Let's begin with an aspartate. It sits in a short loop between two strands of our target, a DUF4376 domain-containing protein from Rhodobacterales, and CDR1, CDR2 and CDR3 of our starting nanobody all converge on it. Nothing here has been measured: the structures are predictions, and every verdict on binding is inferred from them.

Here is the target, possibly one domain of the full protein: MTFTLNITTAEQRTAATREALLADVAGIRWQRETGGITLQDGSVVATDERSTAKLTATVTSLQNGMVTAPINFKFPQGWQPVSQAEIEAVAAAVAQHVQSCFDAELTVSGQIDALTDAEVLTFDVAAAFAAAMEMALETGT

And here is the starting nanobody: QLQLVESGGGLVQAGGSMRLSCAASRNILAYLVGWHRQAPGKQRELVAKIGLFGTNYADSVKGRFTISRDNTKNTVYLQMNSLKVEDTAVYYCAASRLYYGDDYWGQGTQVTVSS

Modelled complex:
Amino acid sequence: MTFTLNITTAEQRTAATREALLADVAGIRWQRETGGITLQDGSVVATDERSTAKLTATVTSLQNGMVTAPINFKFPQGWQPVSQAEIEAVAAAVAQHVQSCFDAELTVSGQIDALTDAEVLTFDVAAAFAAAMEMALETGT
Amino acid sequence: QLQLVESGGGLVQAGGSMRLSCAASRNILAYLVGWHRQAPGKQRELVAKIGLFGTNYADSVKGRFTISRDNTKNTVYLQMNSLKVEDTAVYYCAASRLYYGDDYWGQGTQVTVSS
Repeated sequence: MTFTLNITTAEQRTAATREALLADVAGIRWQRETGGITLQDGSVVATDERSTAKLTATVTSLQNGMVTAPINFKFPQGWQPVSQAEIEAVAAAVAQHVQSCFDAELTVSGQIDALTDAEVLTFDVAAAFAAAMEMALETGT
Repeated sequence: QLQLVESGGGLVQAGGSMRLSCAASRNILAYLVGWHRQAPGKQRELVAKIGLFGTNYADSVKGRFTISRDNTKNTVYLQMNSLKVEDTAVYYCAASRLYYGDDYWGQGTQVTVSS
């Protein structure tokens, strides 16, 4: 008669940890994605889901002639009358920000997948995401 | 890629005025556009920059120089008034993406201020 003990293997524990790291990078990406941006000219733009939806709707409304520019748009720092071309430039910057956040998540996810079992236990997701974000911003143009 | 062509430089007497132009090959609203200058034997320095909603000037030119743009012509201007001999330099137009990205430079235009 052979007895088999049910214990969690080191392989099962590292697989569960990899999944947790992947979830953590997605959460950090979401926080960075929705946390707003400051453009290089000092303009501040909100990037939470509601603000992004309102920005997109504003662009669409202007492009389709539903409203006529200039329109008053509420930025975090206050109201600003904007032309269609101006708000389109803001939307492009937000789109670049969002894409950079997802590119950084993809990069860190690849790093997590490539970790050895020993490296999984000490991997710093927040530091890795910050580094990947800097790289994505430097190469995004 | 974005191409920038400067024009408007030349010789001017101290106290005079001059306007530089920077014509871009595409819409400039997506860019932070600036003028830099380099005097003989000196490091290149920022003179003025214009973004989507704001401008910024070097202290040495505040009140004398004005940066502006005409979006219909994809052109950025530097109006230089009350010119001084120390304003003598090669002036370069430069652009960087408003969010992040590559920098683009023009070839420069010489401004010479004589006393």

Numbering runs sequentially along each chain, with no antibody scheme, which makes that aspartate the target's D41. Each round alters the best design so far and is compared with it.

Round one is R97Y+Y100R, in CDR3. The binder's R97 hydrogen-bonds to the target's Q40 and T141, while Y100 rests against target L137. The pair is predicted to diminish binding. The variant can't be placed reliably on the target, so we have no new contacts to read. Losing either side chain's interactions could be responsible.

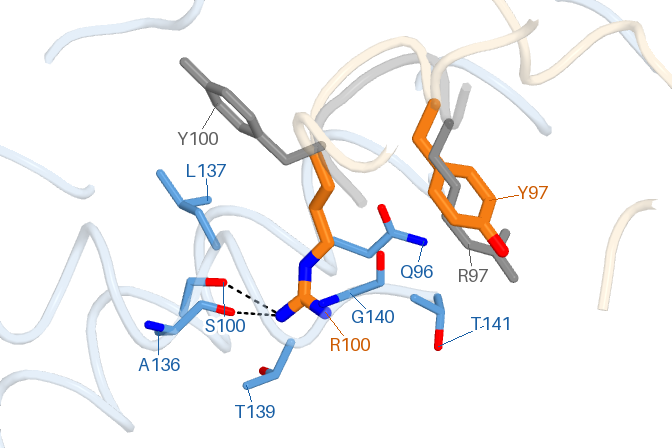
R97Y+Y100R near target Q96, L137 and T141, with old side chains in gray, new ones in orange and target residues in blue. Throughout, dashed lines are the polar contacts of just the one model drawn; only those that persist from model to model count as bonds in the text.

Round two, Y99L+Y100M, replaces neighboring CDR3 tyrosines. Y99 lies against the target's I37, A93, Q96, H97 and L137 and hydrogen-bonds to H97, and Y100 shares L137. This is predicted to be severely damaging, and no trustworthy complex emerges. Leucine and methionine are both hydrophobic, so greasiness alone seems insufficient for at least one of these positions.

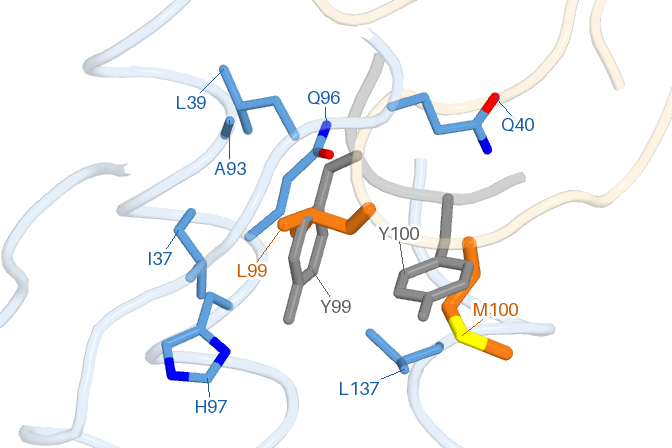
Y99L+Y100M, with target I37, A93, Q96, H97 and L137.

In round three we have G51Y+L98N. G51, in CDR2, only grazes target D41. L98, in CDR3, touches target L39 and D41 and pairs its backbone with that of Q40. Predicted binding falls sharply, and the pose becomes uncertain. Tyrosine may crowd the glycine's space, or asparagine may be too polar beside L39, and we can't tell which.

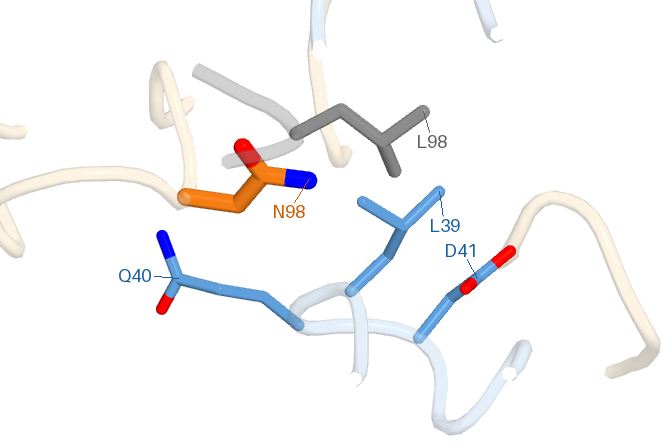
L98N laid onto the earlier design's pose, beside target L39, Q40 and D41.

Round four makes a single change in CDR2, F53V. The phenylalanine nestles against the target's F75, Q80, V82 and E86, with its backbone bonded to D41. Valine is predicted to diminish binding greatly. There is no dependable structure to inspect, but a short, branched side chain probably can't cover the surface that the ring does.

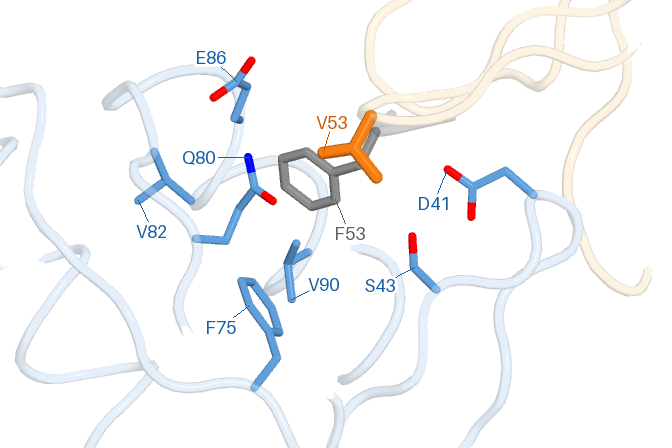
F53V superimposed on the earlier pose, with target F75, Q80, V82 and E86.

Round five, F53Q, puts glutamine in that same spot against target F75 and V82. This too is predicted to be very damaging, with no convincing placement. Glutamine has more reach than valine, but it is polar and flexible. Taken together, the two rounds suggest that the position needs both bulk and a nonpolar face.

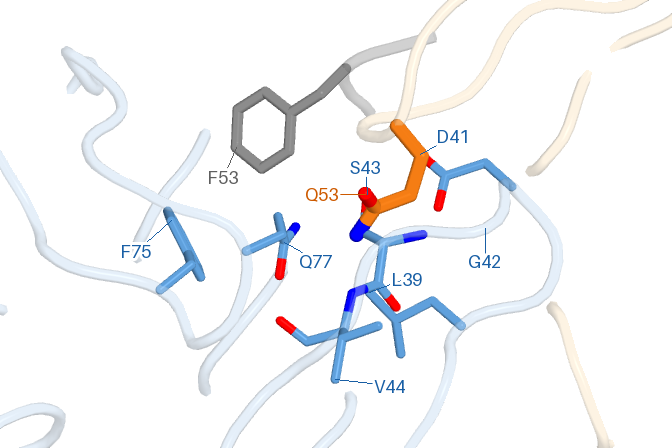
F53Q laid onto the earlier pose, near target D41, S43, F75 and Q77.

Next door in CDR2, round six is G54F, replacing a glycine that just brushes target D41. The change is predicted to boost binding. The new ring lies across the target's D41, G42 and S43, and it plausibly helps by covering a turn that glycine leaves largely exposed. We carry G54F forward.

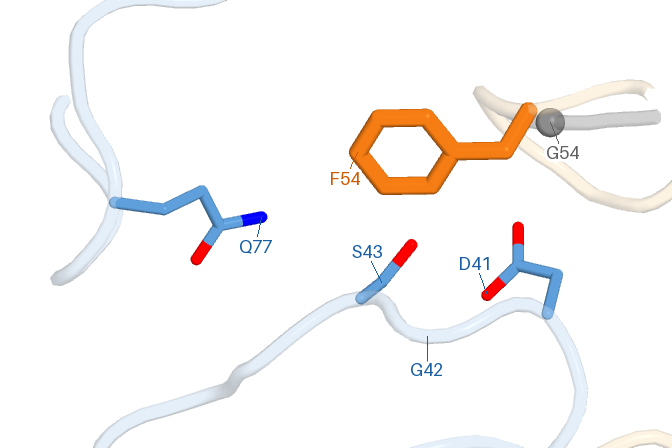
G54F, with target D41, G42, S43 and Q77.

Round seven is L29E+F54R. L29, in CDR1, leans on the target's helical A85 and E86, and F54 covers the turn we just saw. The pair is predicted to be tolerated, leaving binding about level. E29 hydrogen-bonds to target S83 and keeps A85, but sits near the like charge of E86, while R54 hardly reaches the turn. Elsewhere, binder F53 gains target S43 and loses E86, and binder L52 loses target A89. Gains and losses may cancel, and we keep neither change.

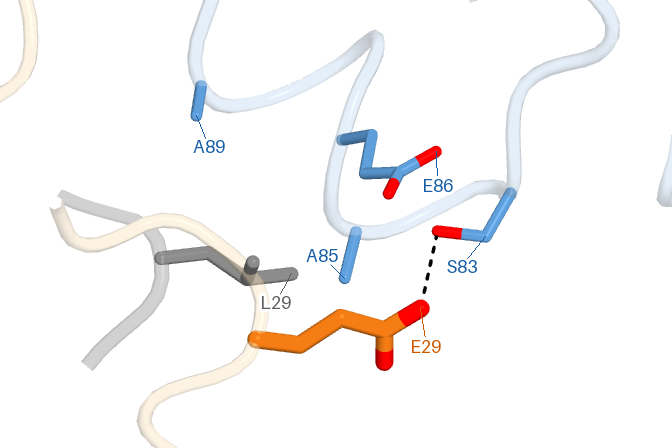
L29E, with target S83, A85, E86 and A89.

For round eight, consider R97L in CDR3. In the best design so far, this arginine's steady contact is a hydrogen bond from its backbone to target Q40. Leucine is predicted to be highly damaging, and the complex is no longer well defined. The contacts don't explain this, since leucine has the same backbone. Perhaps arginine supports the loop's shape, or its charge suits this acidic target.

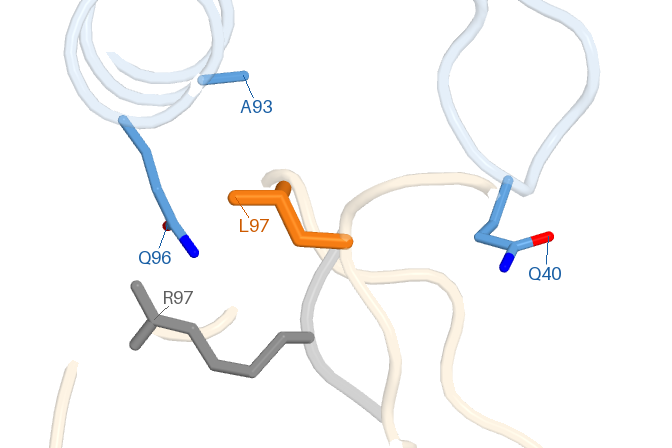
R97L, with target Q40, A93 and Q96.

Round nine combines L29E+L98Y. The CDR1 leucine touches target A85 and E86, and the CDR3 leucine touches target L39 while pairing backbones with Q40. The combination is predicted to be advantageous. Y98 keeps the leucine's contacts and adds target D41 and A89, and E29 adds a hydrogen bond to target S83. Around them, binder N27 gains target A85, binder F53 trades target V82 and E86 for Q77, and binder L52 loses target A89. The larger ring may bridge the target's loop and helix, but neither change is tested alone, so they share the credit. Both join G54F.

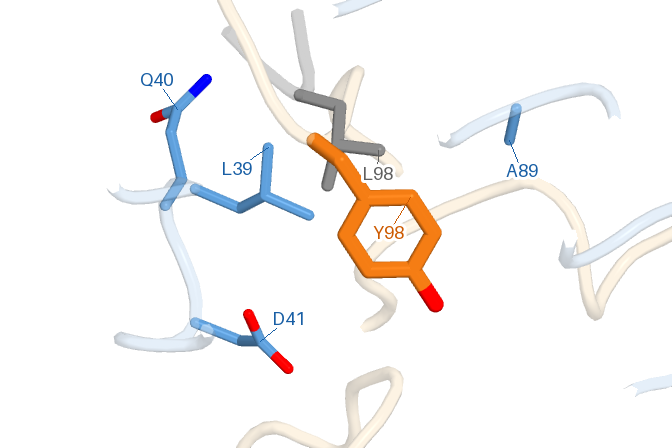
L98Y, with target L39, Q40, D41 and A89.

Round ten is L52N+Y100Q. L52, in CDR2, sits against target F75 and E86, its backbone bonded to D41. Y100, in CDR3, rests on target L137, its backbone bonded to Q96. These changes are predicted to diminish binding substantially, and no reliable arrangement is found. Each puts a polar amide beside a hydrophobic partner, so either could be at fault.

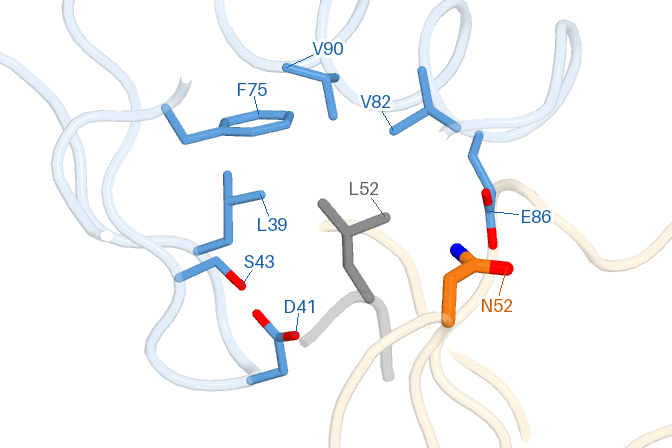
L52N superimposed on the earlier pose, with target D41, F75, V82 and E86.

Round eleven takes up F53H+Y98Q. In CDR2, F53 now meets target S43, F75, Q77 and Q80, and in CDR3, Y98 spans target L39, D41 and A89. The prediction is a large loss of binding, with the pose unresolved. Histidine is a smaller, more polar ring and glutamine is no ring at all, so nonpolar contact may suffer at either site.

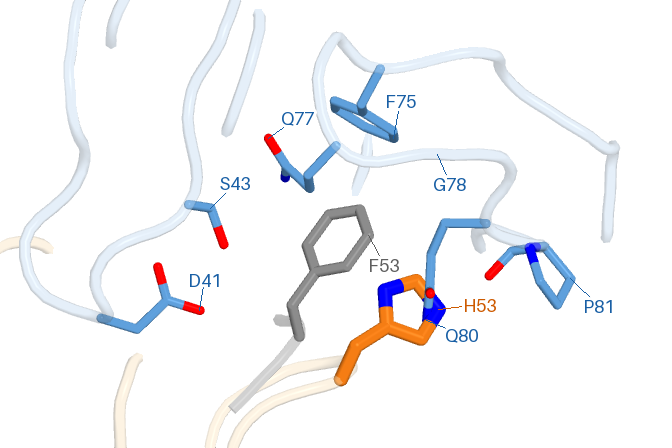
F53H laid onto the earlier pose, among target S43, F75, Q77 and Q80.

Round twelve is Y99N. This CDR3 tyrosine still lies among the target's I37, A93, Q96 and L137, hydrogen-bonded to H97. On its own, the change is predicted to be severely damaging. No credible complex results, but asparagine is probably too short and polar to fill that space and reach H97.

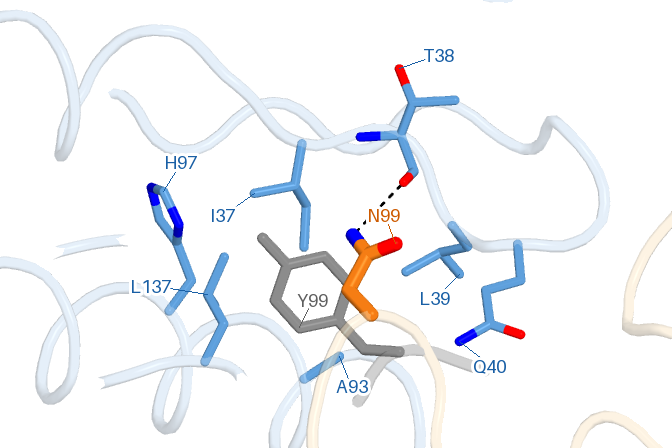
Y99N, with target I37, Q40, A93, H97 and L137.

In round thirteen, R97Y+Y99D alters CDR3 residues whose backbones both bond to target Q40, with Y99 also occupying the patch around target I37 and H97. Predicted binding drops steeply, and the nanobody finds no settled position. A charge in that largely nonpolar patch is likely costly, although rounds eight and twelve suggest that losing either original residue could be enough.

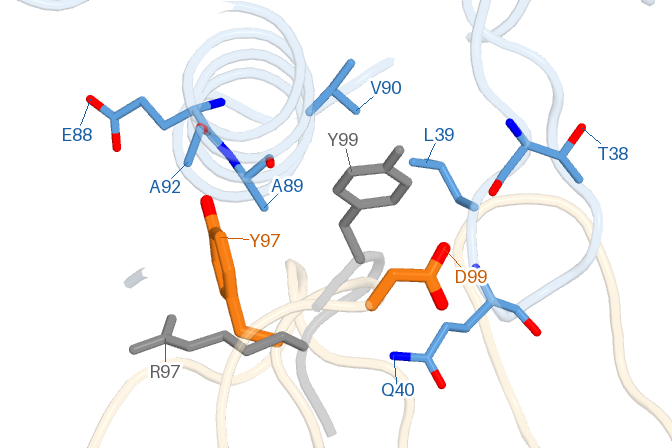
R97Y+Y99D superimposed on the earlier pose, near target T38, L39, Q40 and A89.

Round fourteen is E29Y+Y98S. E29, in CDR1, hydrogen-bonds to target S83 and touches A85 and E86, while Y98, in CDR3, stretches from target L39 to A89. The pair is predicted to be strongly damaging, leaving no pose we can trust. Serine would give up most of the ring's contact surface, though the new bulk at position 29 may matter too.

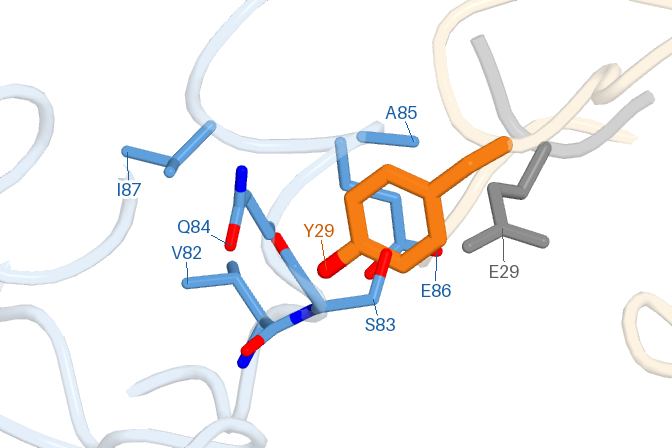
E29Y laid onto the earlier pose, beside target S83, A85 and E86.

Round fifteen, D102K, reverses a charge in CDR3 at a residue with no consistent target contact. It is predicted to boost binding. The lysine has no lasting contact either. Elsewhere, binder L52 gains a backbone hydrogen bond to target Q80, and binder F53 reaches target G78. Binder N27 and E29 lose their hold on target A85, and E29 stops resting on target E86 but lies near its like charge. These shifts don't clearly explain the gain, which may reflect longer-range attraction to an acidic target. We keep the change.

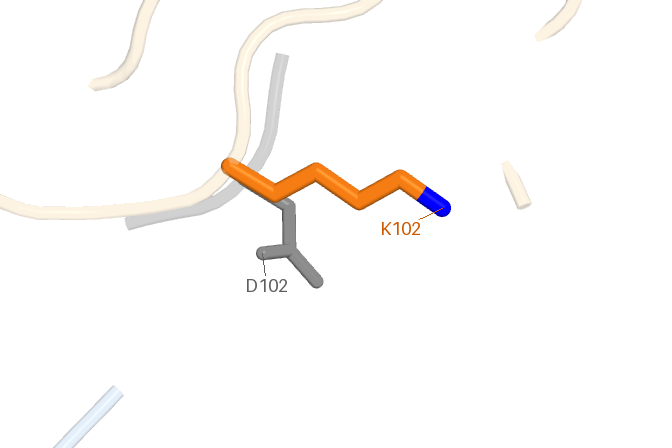
D102K, with no target residue close enough to be drawn.

That makes L29E+G54F+L98Y+D102K the best design overall. It is predicted to bind far better than the start, and its interface is modelled with confidence.

Here is its sequence: QLQLVESGGGLVQAGGSMRLSCAASRNIEAYLVGWHRQAPGKQRELVAKIGLFFTNYADSVKGRFTISRDNTKNTVYLQMNSLKVEDTAVYYCAASRYYYGKDYWGQGTQVTVSS

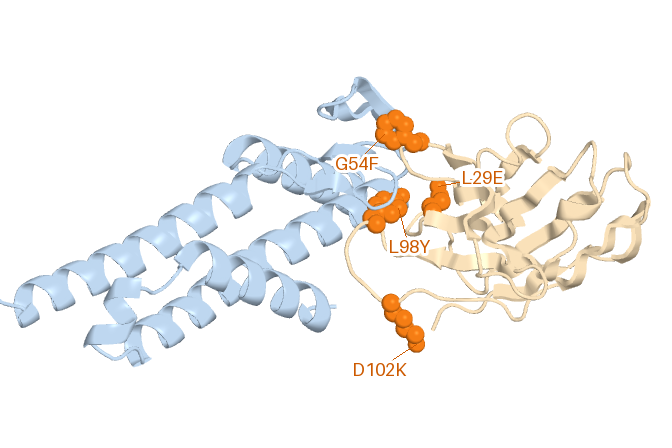
The whole final complex, with the target in pale blue, the binder in pale orange and the side chains that differ from the start as orange spheres.

So what does this target want? The predictions favor a binder that holds the target's Q40 and D41 with backbone hydrogen bonds, from binder positions 97 to 99 and 52 to 54 respectively, and surrounds them with large, mostly aromatic side chains. The clearest evidence, from single changes, supports phenylalanine at 53 against target F75, phenylalanine at 54 over the turn, tyrosine at 99 beside target I37 and H97, and arginine at 97. Lysine is also favored over aspartate at 102, even without a steady contact.

Paired changes give more tentative support to the binder's L52 against target F75, Y98 between target L39 and A89, and Y100 on target L137. The binder's E29 offers a hydrogen bond to target S83 but sits near target E86, which in the final model forms a salt bridge with the binder's framework R69.

What the predictions disfavor is shrinking the rings at 53 and 99, swapping the nonpolar contacts for smaller polar side chains, or giving up the arginine at 97. They favor keeping that backbone grip on the target's loop, with broad aromatic surfaces on both sides of it.